# Design review: a minibinder against a Klebsiella pneumoniae SIS domain-containing protein

Target sequence: MSIAHQNAHTIIRDILSKQHIERVWFVGCGGSLTGFWPGKYFLDCEAKKLAVGYVTSNEFVHATPNALGKNSVVILASQQGNTAETVEAARIARQKGAATIGLVYTPGTPLCEHSDYTIEYCWARYPETVDPTQQKAAYSLWLALEVLAQTEGYAV

Starting binder, 85 residues: SMSPEERERNRKRILELSKEGVRLLKKGKNLDEKEFDRTMKELINLAEKVGNHFGVAMYMLIQLMKAGNVSDEFLDGVLEFLDSQ

Predicted starting complex, target first:
């Protein structure tokens, strides 16, 4: 049922076992980016040391931030997993040593191939179209909470 | 400055208001719109008053869930998360 928030905890724990993290990036196009707003808001308000970025995939690719590197977690979303700029953003982030988390509705896609970790935000077991914005918003908050909890000792 | 006991009381209230908002959404077409609006108003007012930014983020998430098409399974997942806090 709540596999996504269990995955968020486990993913962030695994990342932090391998890398020192100073920065979180939320990356996407259109609704995929705006869906991340609750996690972005939360980190802006609560992080004392952790930096947060909130960047369109196009900007991330064509004006890649100099701060991007092995101290970064990059969280990206593409419903069908094939948004060209978002797939390229994941490839660049991974090439720079960042940990990459890809949120997809459809597994086994190009975004997944360039992500160190994948979260499927719409299960195949409910076939009706579920608006992906709400699920991305929840996952952005779960991931933000886990990063802040495990790096700065934050507790709800 | 808020005492530790007062902080914990407000935290628990914010979690309960968040869960109540989600439970109301689970009523689907039977949603009591006035009760939902009261619950959400109390949530955001309290969260902003005490500077609980998790509560503000939950307000945003619950309003997004009301505005969109979400499954009962997804709402149960949010409740499970809140229960664990």
């Amino acid at each position: 049922m709540s596999i996504a928030h269990q995955n968020a905890h486990t993913i962030i724990r695994d990342i932090l076992s391998k890398q020192h993290i100073e920065r979180v990036w939320f990356v996407g196009c259109g609704g995929s980016l705006t869906g991340f707003w609750p996690g972005k808001y939360f980190l802006d308000c609560e992080a004392k040391k952790l930096a947060v970025g909130y960047v369109t995939s196009n900007e991330f690719v064509h004006a890649t931030p100099n701060a991007l590197g092995k101290n970064s977690v990059v969280i990206l979303a593409s419903q069908q997993g094939n948004t060209a700029e978002t797939v390229e953003a994941a490839r660049i982030a991974r090439q720079k040593g960042a940990a990459t988390i890809g949120l997809v509705y459809t597994p086994g896609t190009p975004l997944c191939e360039h992500s160190d970790y994948t979260i499927e935000y719409c299960w195949a077991r409910y076939p009706e179209t579920v608006d992906p914005t709400q699920q991305k918003a929840a996952y952005s908050l779960w991931l933000a909470l886990e990063v802040l909890a495990q790096t700065e000792g934050y507790a709800v | 400055s808020m005492s530790p006991e007062e902080r914990e009381r407000n935290r628990k209230r914010i979690l309960e208001l968040s869960k109540e908002g989600v439970r109301l959404l689970k009523k689907g077409k039977n949603l009591d719109e006035k009760e939902f609006d009261r619950t959400m108003k109390e949530l955001i007012n309290l969260a902003e008053k005490v500077g609980n930014h998790f509560g503000v983020a939950m307000y945003m998430l619950i309003q997004l869930m009301k505005a969109g098409n979400v499954s009962d399974e997804f709402l149960d997942g949010v409740l499970e998360f809140l229960d664990s806090q």

The site is a largely helical surface of the target. Binder helix 3 lies across target W37, P38, Y41, A137, A138, L141 and W142, with its H53 hydrogen-bonded to target E46. Binder helix 4 covers target Q134, Q135, W142, L145 and the N-terminal residues, while R11 of helix 1 reaches the target's last residue, V156.

All structures and binding outcomes here are computed, not measured. Each step makes substitutions in the baseline, the best binder so far.

## Step 1: L61K/L64M

The L61K/L64M variant is predicted to bind worse than the baseline. In helix 3, L61 rests against target A137, A138 and W142. Lysine hydrogen-bonds to the A138 backbone but brings charge into a nonpolar patch, a plausible cost. M64 trades a backbone hydrogen bond to target Q134 for packing against P38, Q134 and A137. Neither substitution is isolated.

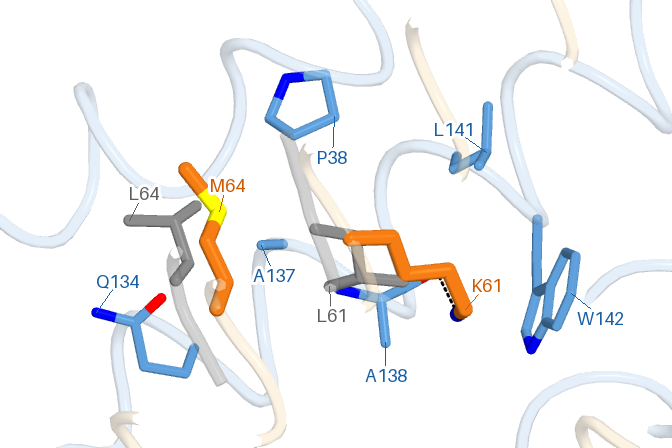
L61K/L64M near target Q134, A138 and W142, with old side chains gray, new ones orange and target residues blue. The close-ups each come from a single predicted structure, whose polar contacts are dashed; the text follows the consensus of the predictions, so the two can differ.

## Step 2: A57I/L64P

The computed outcome for A57I/L64P is a large loss. I57 adds target Y41 and F42 to alanine's contact with L141, but binder V56 and M60 lose Y41. P64 gives up the hydrogen bond to target Q134. Crowding by isoleucine or distortion of helix 3 by proline could each be responsible.

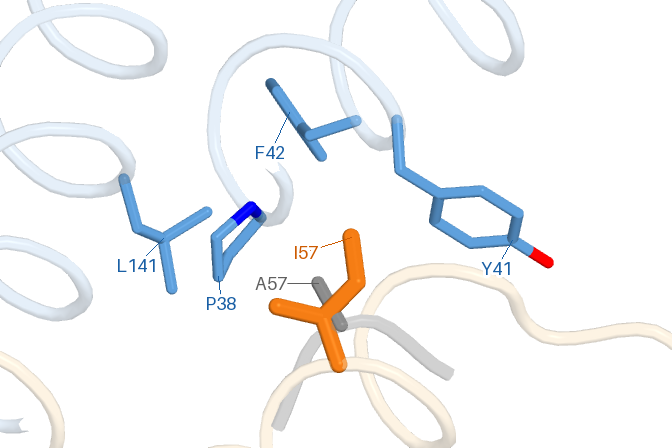
A57I beside target Y41, F42 and L141.

## Step 3: F54Y/L61R

With F54Y/L61R in place, the binder is predicted to underperform the baseline badly. F54 originally meets target V156, and L61 the patch around A138. Both replacements add polarity, but the variant cannot be placed reliably on the target, so no new contacts are available to explain the loss.

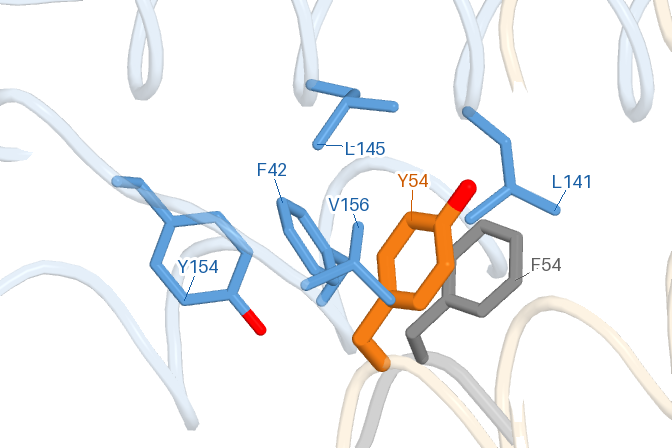
F54Y with target L145, Y154 and V156.

## Step 4: N69G

For predicted binding, N69G is neutral. This loop asparagine only brushes target T129, V130 and Q134, and glycine still brushes the last two, suggesting the side chain contributes little.

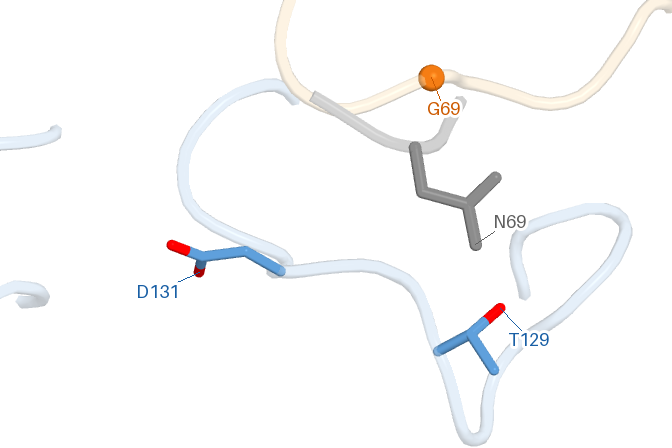
N69G near target T129 and D131.

## Step 5: A67L

The A67L variant is modelled as about as good a binder as the baseline. Alanine and leucine alike only graze target Q134 from helix 3, so the added bulk finds nothing to fill.

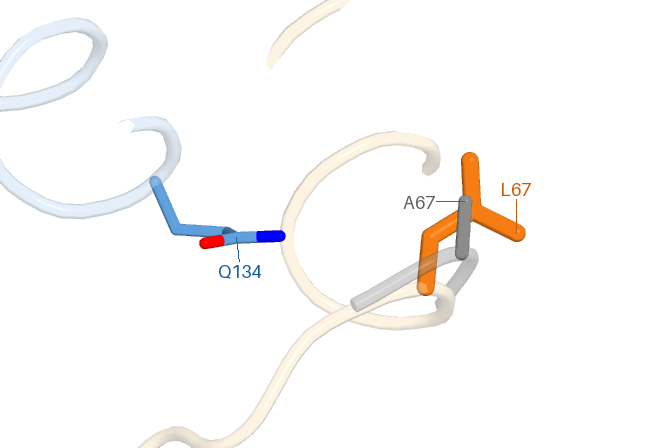
A67L beside target Q134.

## Step 6: L61F

Against the baseline, L61F is a large predicted loss. The ring keeps target A138 and W142, loses A137 and reaches L141 and L145. The binder repositions, its H53 losing packing against target Y41 and E46, and its V56 losing Y41. Phenylalanine is nonpolar like leucine, so size or shape is the likely problem.

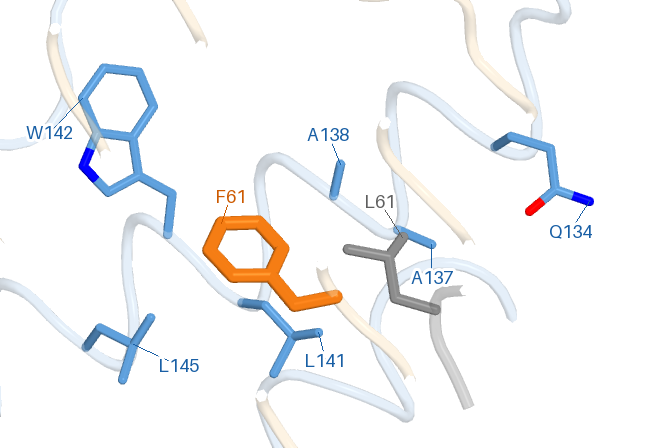
L61F among target A138, L141, W142 and L145.

## Step 7: E80Y

With E80Y, the binder matches the baseline in the prediction. In helix 4, E80 contacts target M1 and hydrogen-bonds to S2, whereas tyrosine only lies against S2. That hydrogen bond appears dispensable.

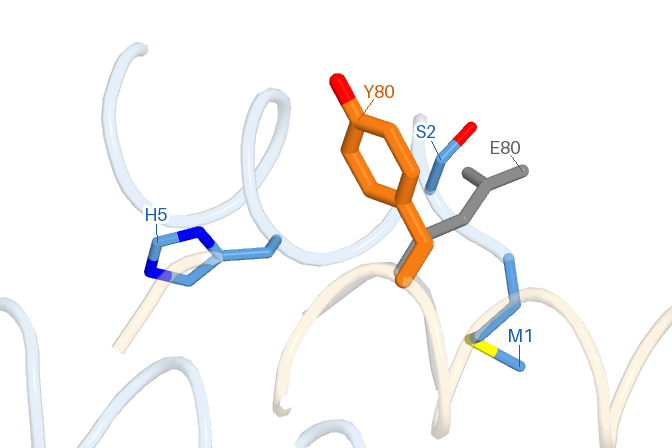
E80Y near target M1, S2 and H5.

## Step 8: R11F

R11F is predicted to be strongly detrimental. Phenylalanine keeps the contact with target V156 but cannot make arginine's hydrogen bond to its backbone. A positive hydrogen-bond donor probably suits this chain end better than an aromatic ring.

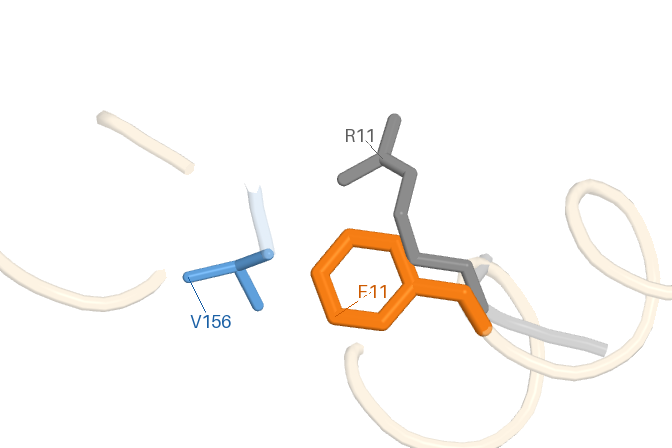
R11F beside target V156.

## Step 9: G51F/N69E

The G51F/N69E variant is expected to bind about as well as the baseline. Both positions lie in loops. G51 skims target E46, while F51 finds no lasting partner. E69, like the asparagine, makes only glancing contacts, now with target A124, Y126, V130 and Q134.

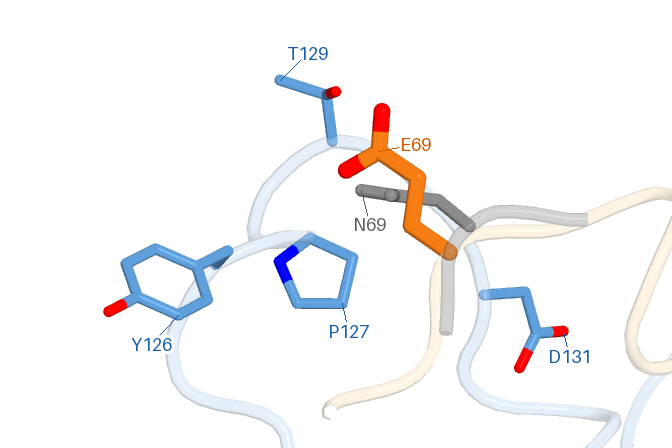
N69E near target Y126, T129 and D131.

## Step 10: H53R

The modelled outcome for H53R is a loss. Histidine sits against target Y41, C45 and E46 and hydrogen-bonds to E46. Arginine stays near C45 and E46 but loses both Y41 and the hydrogen bond. The compact ring's fit seems to matter more than a charge complementary to E46.

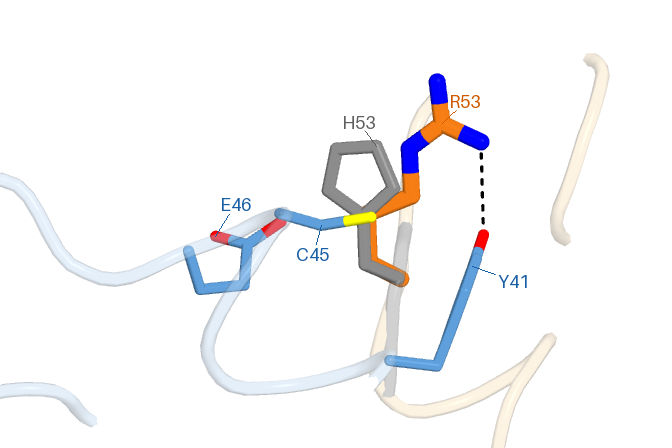
H53R with target Y41, C45 and E46.

## Step 11: D76K

Carrying D76K, the binder is predicted to match the baseline. Neither side chain at this helix 4 position holds a target contact, which probably explains why reversing the charge goes unnoticed.

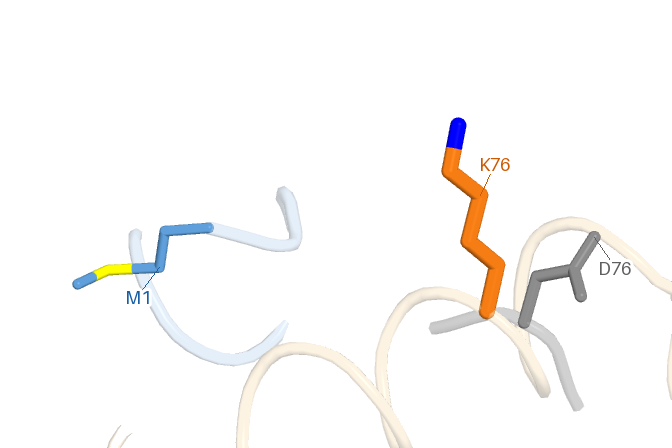
D76K with target M1.

## Step 12: K41E/S71D

For predicted binding, K41E/S71D is beneficial, and this variant becomes the baseline. Binder position 41, in helix 2, stays clear of the target. In the loop before helix 4, D71 gains a contact with target V130 that serine lacks. That alone explains little. Added negative charge or better stability at the start of helix 4 might help, but neither substitution is tested separately.

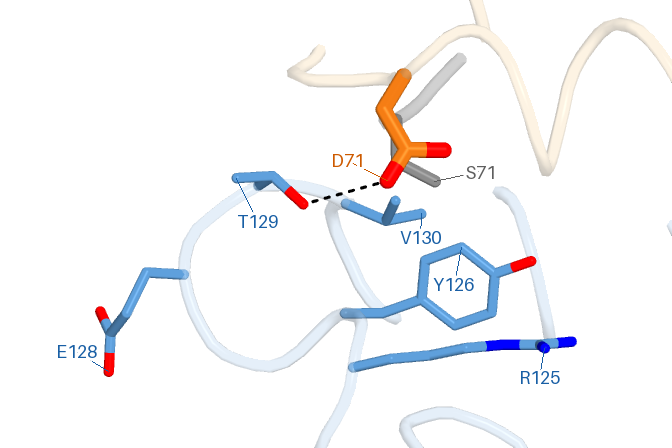
S71D near target R125, T129 and V130.

## Step 13: L61D/E80N

The L61D/E80N variant is a worse predicted binder than the new baseline. D61 hydrogen-bonds to the target A138 backbone but loses leucine's contacts with A137 and W142. N80 drops what is by now only a faint contact with target M1. Given the tolerance for E80Y, charge at position 61 is the likelier cause.

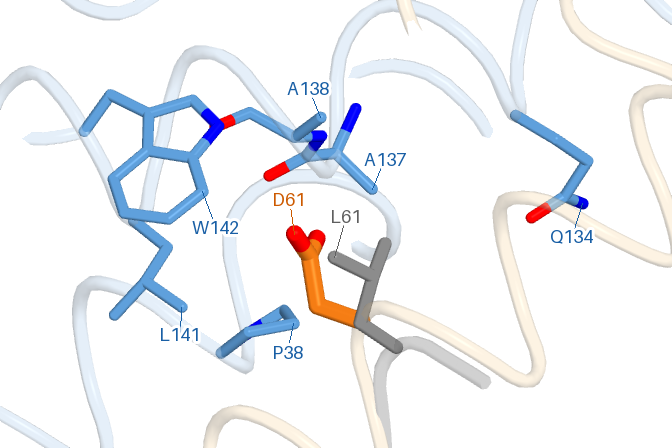
L61D among target A137, A138, L141 and W142.

## Step 14: A57T/L64A

The computed result for A57T/L64A is a wash. T57 meets target F42 instead of L141, and A64 touches A138 in place of the backbone hydrogen bond to Q134. The binder settles differently, gaining contacts with target R125 and Y126 while its H53 loses Y41. These changes may offset one another.

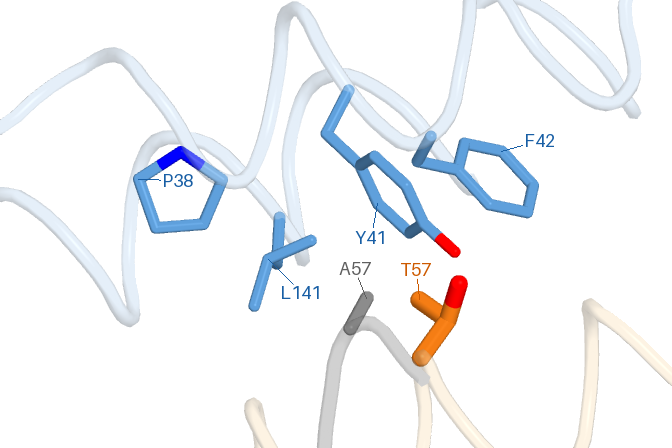
A57T beside target Y41, F42 and L141.

## Step 15: L61F/V70T

With L61F/V70T, the binder falls far below the baseline in the prediction. F61 touches target A137 and A138 but not W142, and binder A57 loses L141. In the loop, T70 gives up valine's packing against target Q134 and its backbone hydrogen bond with T129. Step 6 suggests L61F could suffice for this loss, leaving the effect of V70T unknown.

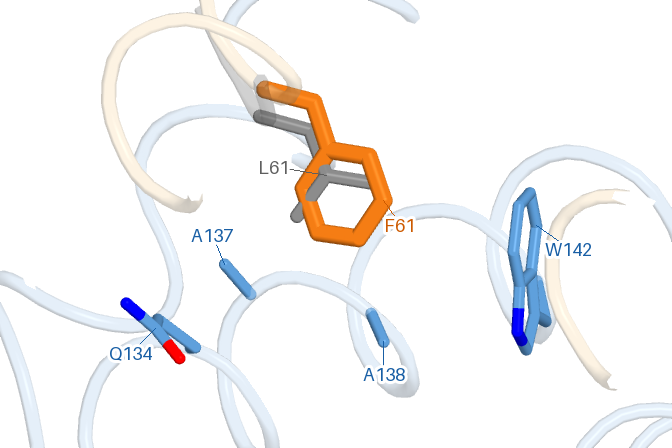
L61F with target A137, A138 and W142.

## Step 16: S84I

S84I is neutral for modelled binding. At the end of helix 4, neither serine nor isoleucine engages the target consistently, so the extra nonpolar surface appears unused.

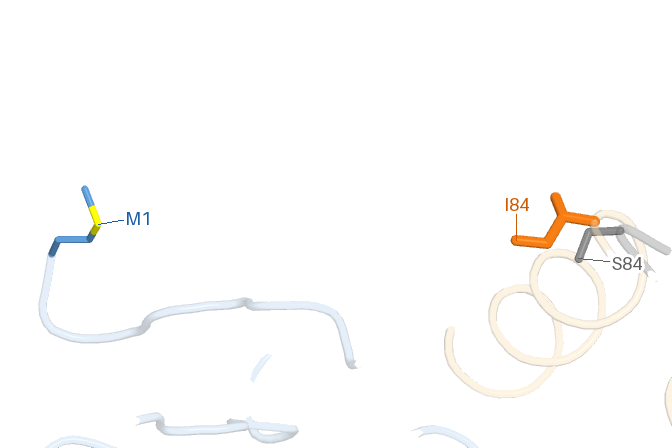
S84I with target M1.

## Step 17: G77E

The G77E variant is predicted to bind better than the baseline and replaces it. Glycine offers the target nothing from this helix 4 position. Glutamate lies against target S2, I3 and W123 and hydrogen-bonds to S2 and the backbone of I3 and A4. Those two residues begin a helix, so the carboxylate plausibly caps their free amide groups. Binder F74 also gains target W123.

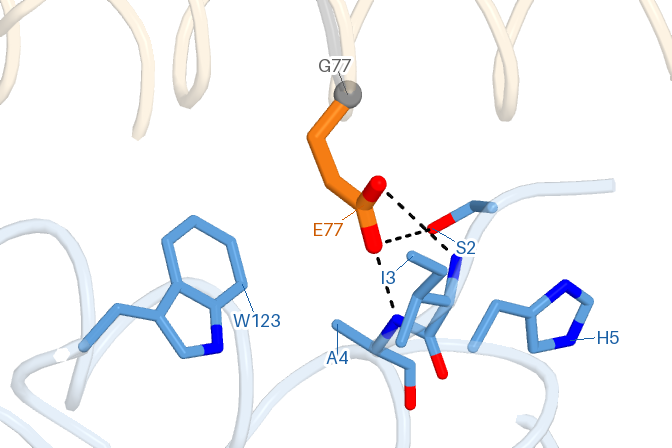
G77E with target S2, I3, A4 and W123.

## Step 18: N45K

Relative to the baseline, the predicted outcome for N45K is a wash. This helix 2 position has no persistent target contact with either side chain, and the substitution is not kept.

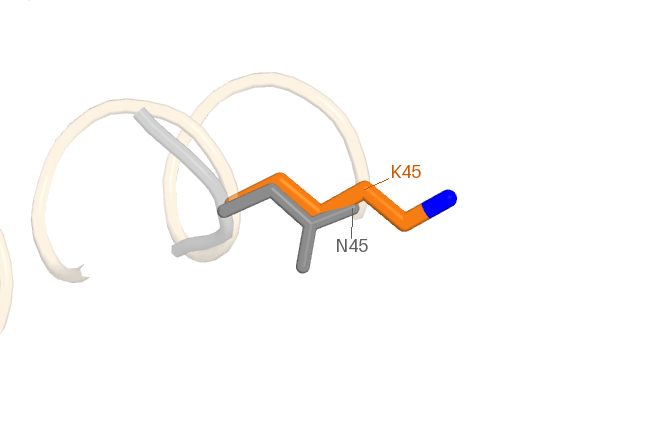
N45K, with no target residue close enough to be drawn.

## The final design and what the target wants

The best design carries K41E/S71D/G77E. It is predicted to bind better than the starting design, with a confidently modelled interface.

Final sequence: SMSPEERERNRKRILELSKEGVRLLKKGKNLDEKEFDRTMEELINLAEKVGNHFGVAMYMLIQLMKAGNVDDEFLDEVLEFLDSQ

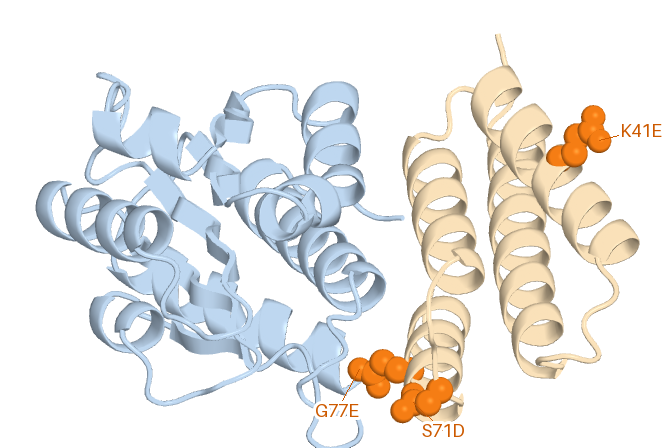
The final complex, with the target pale blue, the binder pale orange and side chains that differ from the start as orange spheres.

The predictions favor a close-fitting nonpolar face on helix 3. Keep leucine at binder position 61, over target A137 and A138: phenylalanine fares badly, and every variant with a charge there loses ground, though always alongside another substitution. Position 57 appears to suit a small side chain. Binder V56 and M60 cover target Y41, while F74 and F81 meet the surfaces around A138 and W142, but these four positions are untested.

Around this core, the predictions favor well-placed polar groups: histidine at binder position 53 for target Y41 and E46, glutamate at 77 for the target's first helix, and arginine over phenylalanine at 11, near target V156. K41E/S71D is supported only as a pair. The final model retains neither the D71 contact with V130 nor the R11 hydrogen bond, so those explanations remain tentative.

Binder positions 45, 51, 67, 69, 76, 80 and 84 each tolerate a substitution without predicted gain. The changes to avoid are bulk or charge at 61, loss of the histidine at 53, an aromatic ring at 11 and, less certainly, proline within helix 3.